Target, the hydrogenase maturation factor HypA from the Asgard group: MHEYSLASAIVEQVKKIAQEHNASKVKTITVSADPYEMVIPDLLKEAYGIITDELELFKDSKLELLILPAEIICIDCDHKGEPSIDGDDEFAYNFRCAKCGSRDTHLNIRHLTIETVDLEIPE

Starting minibinder, 65 residues: GRRRASIYELKDPLTLGEALAIAARLAQELRNEGVIVEEVIVEPEPGGKFIITIIYIVPKLPNDN

Computed backbone of the complex, before any changes:
Amino acid sequence: MHEYSLASAIVEQVKKIAQEHNASKVKTITVSADPYEMVIPDLLKEAYGIITDELELFKDSKLELLILPAEIICIDCDHKGEPSIDGDDEFAYNFRCAKCGSRDTHLNIRHLTIETVDLEIPE
Amino acid sequence: GRRRASIYELKDPLTLGEALAIAARLAQELRNEGVIVEEVIVEPEPGGKFIITIIYIVPKLPNDN
Repeated sequence: MHEYSLASAIVEQVKKIAQEHNASKVKTITVSADPYEMVIPDLLKEAYGIITDELELFKDSKLELLILPAEIICIDCDHKGEPSIDGDDEFAYNFRCAKCGSRDTHLNIRHLTIETVDLEIPE
Repeated sequence: GRRRASIYELKDPLTLGEALAIAARLAQELRNEGVIVEEVIVEPEPGGKFIITIIYIVPKLPNDN
């Protein structure tokens, strides 16, 4: 159900983008998700296939999922980026800022978003 | 050749210069794949975000028959 709702939202947004460009076909949709979003790729792709099965615009289209690296926001220097993880005893909840070394950081949790839409358009 | 559009939604706030640099890199990556880039469009969005649209042609290999 989580993956079906995500796939449905992706398809509706891509329909809008395709309409704006007078697209004849959608070729590939690339989406990204935070590692903490708990998206199961095979379930997302299965839901996508069910939703698009009857849609000519999406015939033979592909959905690609990119799992992003973790991202933190440093409270001390406002740096936003991948954490610095030194040694084997650190876990996600205590990431260091890669710029200044501070432990005063928060995870920046990003929702699933569309990164790229590849369309075939009229010549 | 087939005419295509790739639409990239840049979600992080950027300067215009940074967005233009990303657009140039994306266009070059497409050229390296053998396509003919027709147009590169960089449009600002609220919150310092950008949408990049690249229009290109995928050429067919010539048939020697």

The site runs along the target's strand from T113 to I121 and includes the tail residues P122 and E123, the nearby strand residue K27, and the helical residues I17 and H21. The binder's first strand pairs with it: binder R3, A5, I7 and E9 form backbone hydrogen bonds with target I121, L119, V117 and E115, respectively.

All structures and outcomes here come from computation, not from experiment. Each candidate is compared with the template, the best design so far.

## Candidate 1: K11H

What does K11H do to the interaction with the target? It is predicted to tighten it. In the loop after the binder's first strand, lysine rests against target T113. Histidine keeps that contact and adds a hydrogen bond to the backbone of target I114. Its shorter, stiffer side chain plausibly holds a polar group where that backbone can use it. K11H joins the template.

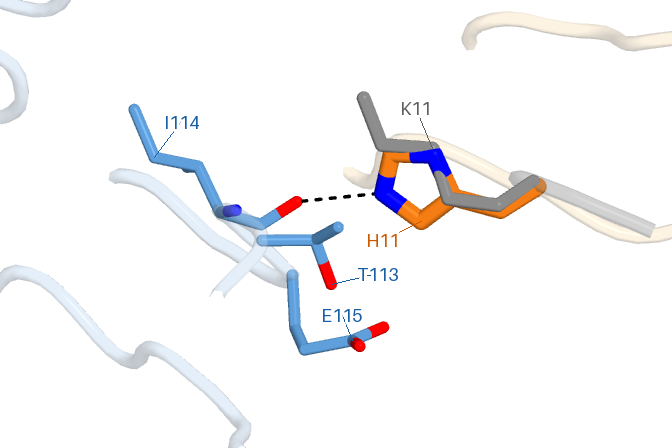
K11H beside target T113, I114 and E115, with the old side chain in gray, the new one in orange and target residues in blue. Each close-up shows one of several predicted models, with close polar atoms joined by dashes; the discussion ignores those that don't recur across predictions.

## Candidate 2: R3H

Does R3H strengthen binding? No, predicted binding gets weaker, and arginine stays. Near the start of the binder's first strand, R3 lies against target I121 and E123 and hydrogen-bonds to the backbone of P122. Histidine preserves the packing and the strand pairing but loses the bond to P122, perhaps because it lacks arginine's reach.

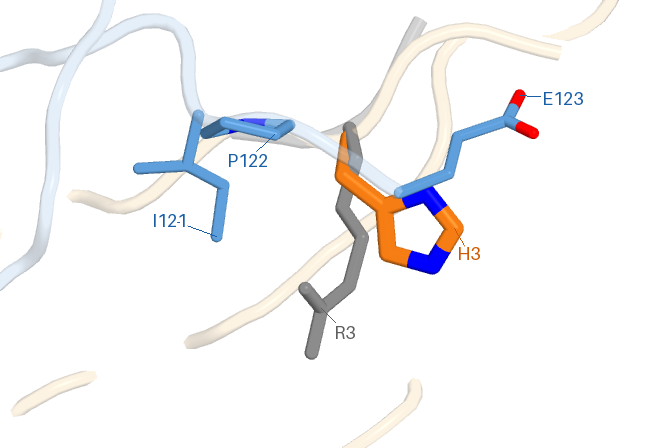
R3H with target I121, P122 and E123.

## Candidate 3: I7K

Is I7K a gain or a loss for binding? The prediction is a large loss, so the template stands. Midway along the binder's strand, I7 nestles against target I17, H21 and L119. The lysine variant cannot be placed reliably on the target, leaving its contacts unknown. A likely difficulty is the cost of burying a charge in this largely nonpolar patch.

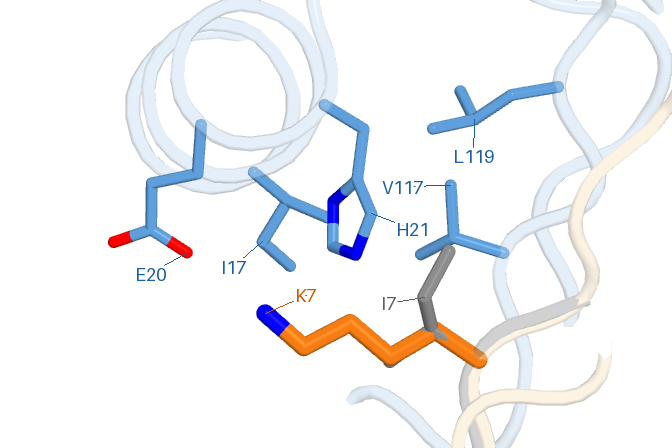
I7K laid onto the template's pose, near target I17, H21, V117 and L119.

## Candidate 4: R3W

Is the binder improved by R3W? It appears not: modelled binding worsens sharply, and the mutation is dropped. Arginine fits along target I121, P122 and E123, whereas tryptophan yields no trustworthy bound structure. Its broad, rigid rings may be unable to follow the target's tail as a flexible side chain can.

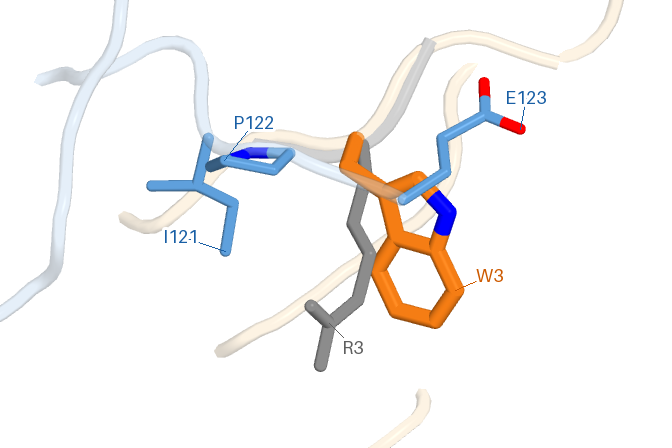
R3W overlaid on the template's pose, with target I121, P122 and E123.

## Candidate 5: A5I

What is the expected outcome of A5I? Probably much diminished binding, so alanine remains. Binder A5 sits in the paired strand, touching target I121. Isoleucine retains this contact and the backbone pairing with L119, and also reaches target H21, while binder R2 gains a salt bridge to target E120.

The neighbours lose out, however. Binder R3 gives up its hydrogen bond to P122 and its contact with E123, and binder I7 parts from target I17. The branched side chain seems to disturb the fit on either side of it.

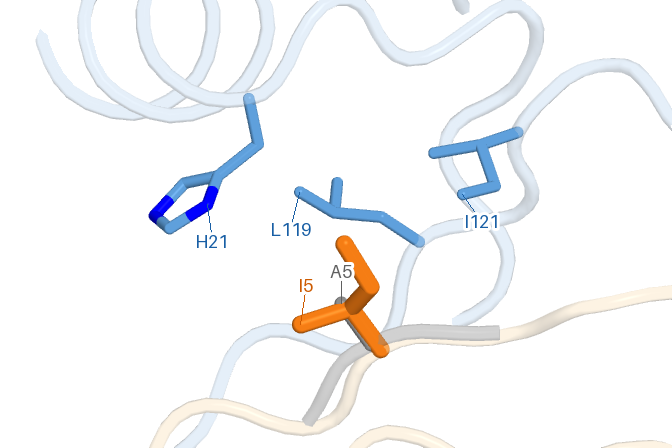
A5I among target H21, L119 and I121.

## Candidate 6: R3L

Does R3L affect how the binder holds the target? It seems to: computed binding weakens greatly, and the template is unchanged. Leucine still pairs with and leans on target I121, but it cannot offer arginine's hydrogen bond to P122 and no longer meets E123. Binder I55, in the third strand, also loses touch with I121. Nonpolar packing alone appears insufficient here.

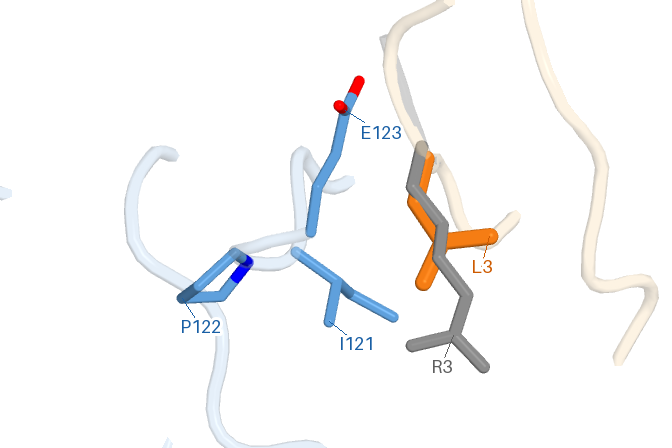
R3L next to target I121, P122 and E123.

## Candidate 7: E9F

What does E9F do to the interaction? It tightens the modelled interaction. At the far end of the binder's first strand, glutamate contributes only backbone pairing with target E115. Phenylalanine maintains that pairing and lays its ring against target I17 and I114. Covering these nonpolar side chains, a job poorly suited to a carboxylate, probably explains the gain. The template becomes K11H+E9F.

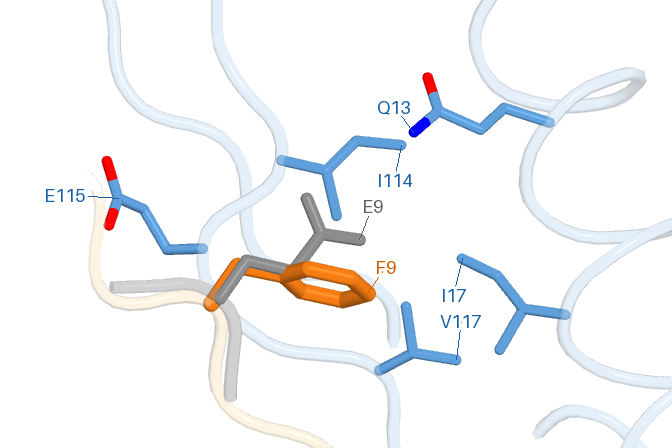
E9F with target I17, I114, E115 and V117.

## Candidate 8: R2K

Does R2K make binding stronger? No, predicted binding stays about the same, and R2 is retained. In the current template, the binder's opening loop makes backbone hydrogen bonds from G1 to target E120 and from R2 to target E123. With lysine these disappear, while its side chain settles against E120 and forms a salt bridge. The exchange seems roughly even.

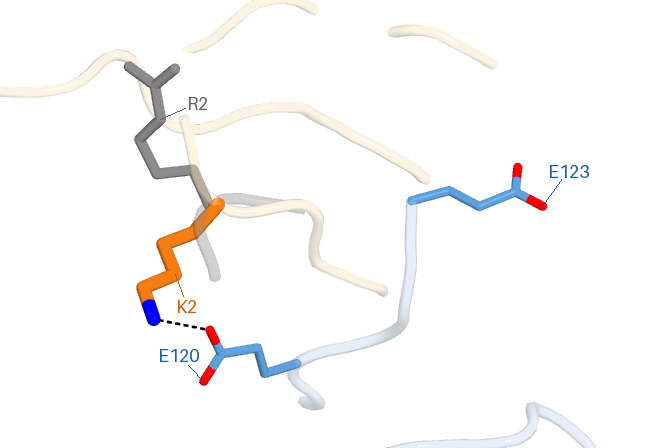
R2K near target E120 and E123.

## Candidate 9: R3E

Would R3E be a gain or a loss? A loss, by prediction, so it is set aside. In this template, binder R3 lies against target I121, P122 and E123. Glutamate keeps only the pairing and packing with I121, forfeiting the hydrogen bond to P122. The backbone bonds from binder G1 and R2 also go, as does binder I55's contact with I121. A negative charge near target E123 may add to the cost, though uncharged replacements suffer too.

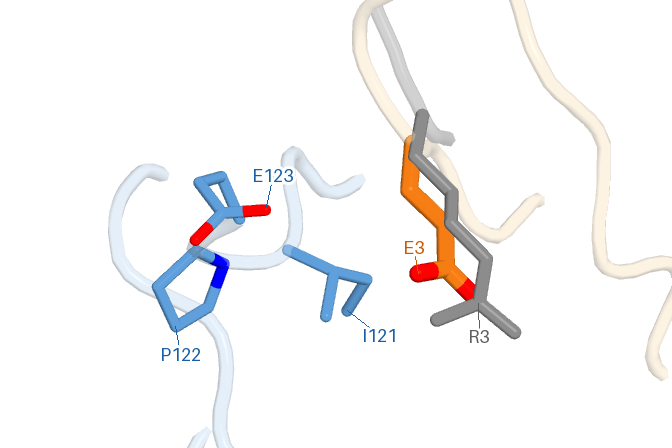
R3E alongside target I121, P122 and E123.

## Candidate 10: R3F

Is the binder any better with R3F? Apparently not: predicted binding worsens, and arginine stays. Phenylalanine preserves strand pairing and touches target I121 and E123, but neither touches nor hydrogen-bonds to P122. Binder G1, R2 and I55 lose the same contacts as with glutamate. As with histidine, reaching E123 does not seem to make up for letting go of P122.

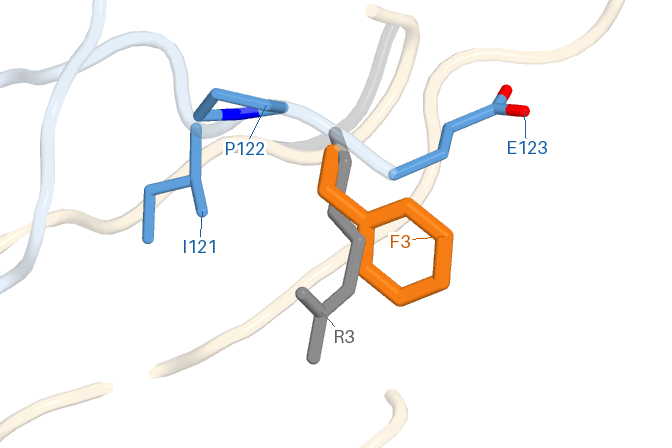
R3F beside target I121, P122 and E123.

## Candidate 11: I7V

Does I7V affect binding? It doesn't appear to in the prediction, and the template keeps isoleucine. Binder I7 now rests on target H21 and L119. Valine, one carbon smaller, gives up L119 but holds on to H21 and the backbone pairing with V117. A compact, branched, nonpolar side chain that suits a strand seems to be enough.

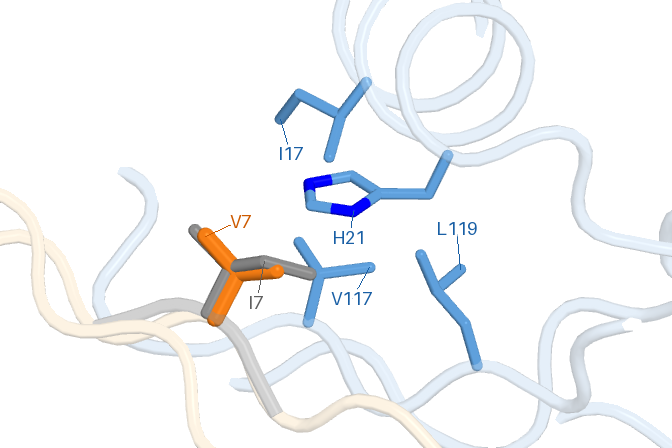
I7V with target I17, H21, V117 and L119.

## Candidate 12: I7W

What outcome is expected from I7W? Probably far weaker binding, so it is not carried forward. Where isoleucine fits against target H21 and L119, tryptophan gives no dependable arrangement of the complex. Since valine is tolerated and lysine is not, a reasonable inference is that this spot needs both nonpolar character and modest size.

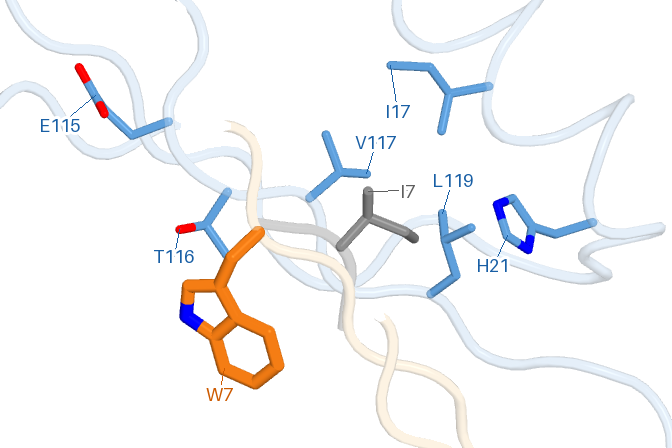
I7W superimposed on the template's pose, near target I17, H21, V117 and L119.

## Candidate 13: E43K

What does E43K do to the interaction? Nothing notable: the computed interaction holds, and E43 stays. This position lies in the binder's second strand, where neither glutamate nor lysine makes lasting contact with the target, which may be why reversing the charge matters so little. Binder H11 loses its packing against target T113 without evident cost.

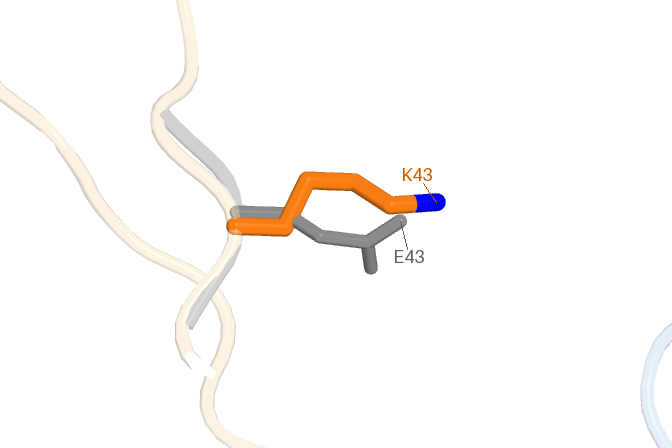
E43K, with no target residue close enough to be drawn.

## Candidate 14: R3L

Does R3L strengthen binding now that the template carries E9F? No, predicted binding gets weaker, and the template stands. Leucine again keeps the pairing and packing with target I121 while abandoning P122 and E123. Binder G1 loses its bond to target E120, and binder I55 its contact with I121. The penalty is less severe than on the earlier template, a difference the contacts do not explain.

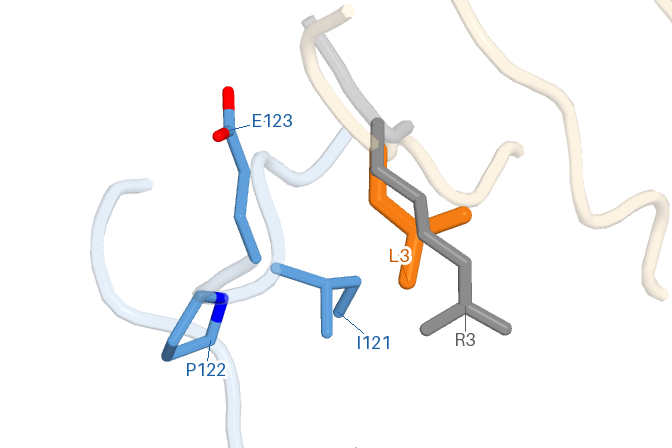
R3L with target I121, P122 and E123.

## Candidate 15: Y8Q

Is Y8Q a gain or a loss for binding? The computed result is a heavy loss, so tyrosine remains. Binder Y8, in the paired strand, lies against target T116. With glutamine, the binder's position on the target is too uncertain to read contacts from. The aromatic ring may supply a packing surface, or support for the strand, that a flexible amide cannot.

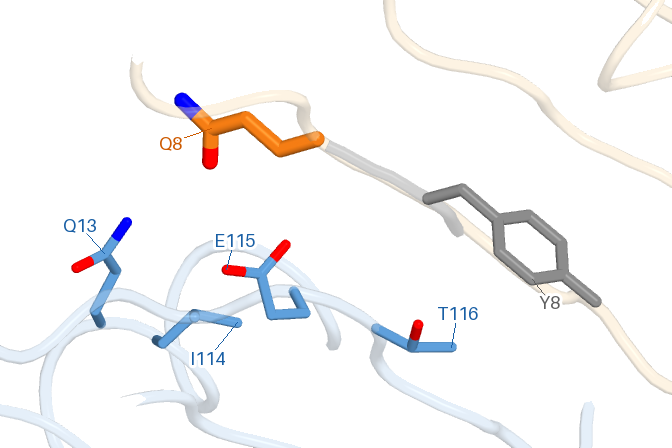
Y8Q laid onto the template's pose, near target Q13, I114, E115 and T116.

## Candidate 16: S6L

Is the binder improved by S6L? It appears not: predicted binding hardly changes, and serine is kept. In the binder's first strand, S6 hydrogen-bonds to target D118. Leucine simply rests against D118, while binder R4 gains a salt bridge and binder Y56 a hydrogen bond to that same aspartate. These new partners may compensate for the lost hydroxyl.

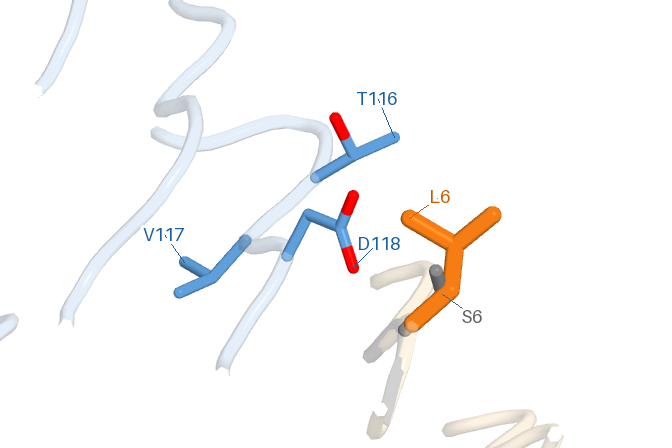
S6L beside target T116, V117 and D118.

The best design overall is candidate 7, carrying K11H+E9F. Its interface is modelled with confidence, and its predicted binding is far better than that of the starting design.

Its sequence: GRRRASIYFLHDPLTLGEALAIAARLAQELRNEGVIVEEVIVEPEPGGKFIITIIYIVPKLPNDN

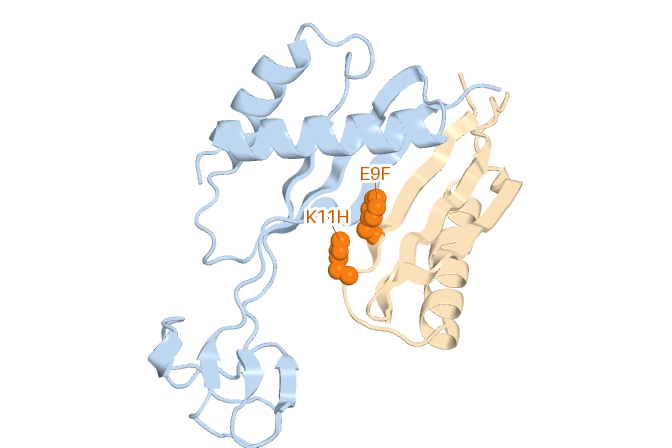
The whole final complex, with the target in pale blue, the binder in pale orange and the side chains of K11H+E9F as orange spheres.

Against this target, the predictions favor a binder strand that pairs with the target's backbone from E115 to I121 through binder positions 3, 5, 7 and 9. Position 3 does best with arginine, apparently because it reaches the backbone of target P122. Position 5 prefers small alanine to isoleucine, position 7 suits isoleucine or valine beside target H21, and position 9 benefits from phenylalanine over target I17 and I114. Tyrosine at 8 against target T116 and histidine at 11 bonding to the backbone of target I114 complete the favored set.

The mutations tried at binder positions 2, 6 and 43 make little predicted difference. The predictions argue against replacing R3, crowding position 5, putting lysine or a bulky ring at 7, and trading the ring at 8 for glutamine.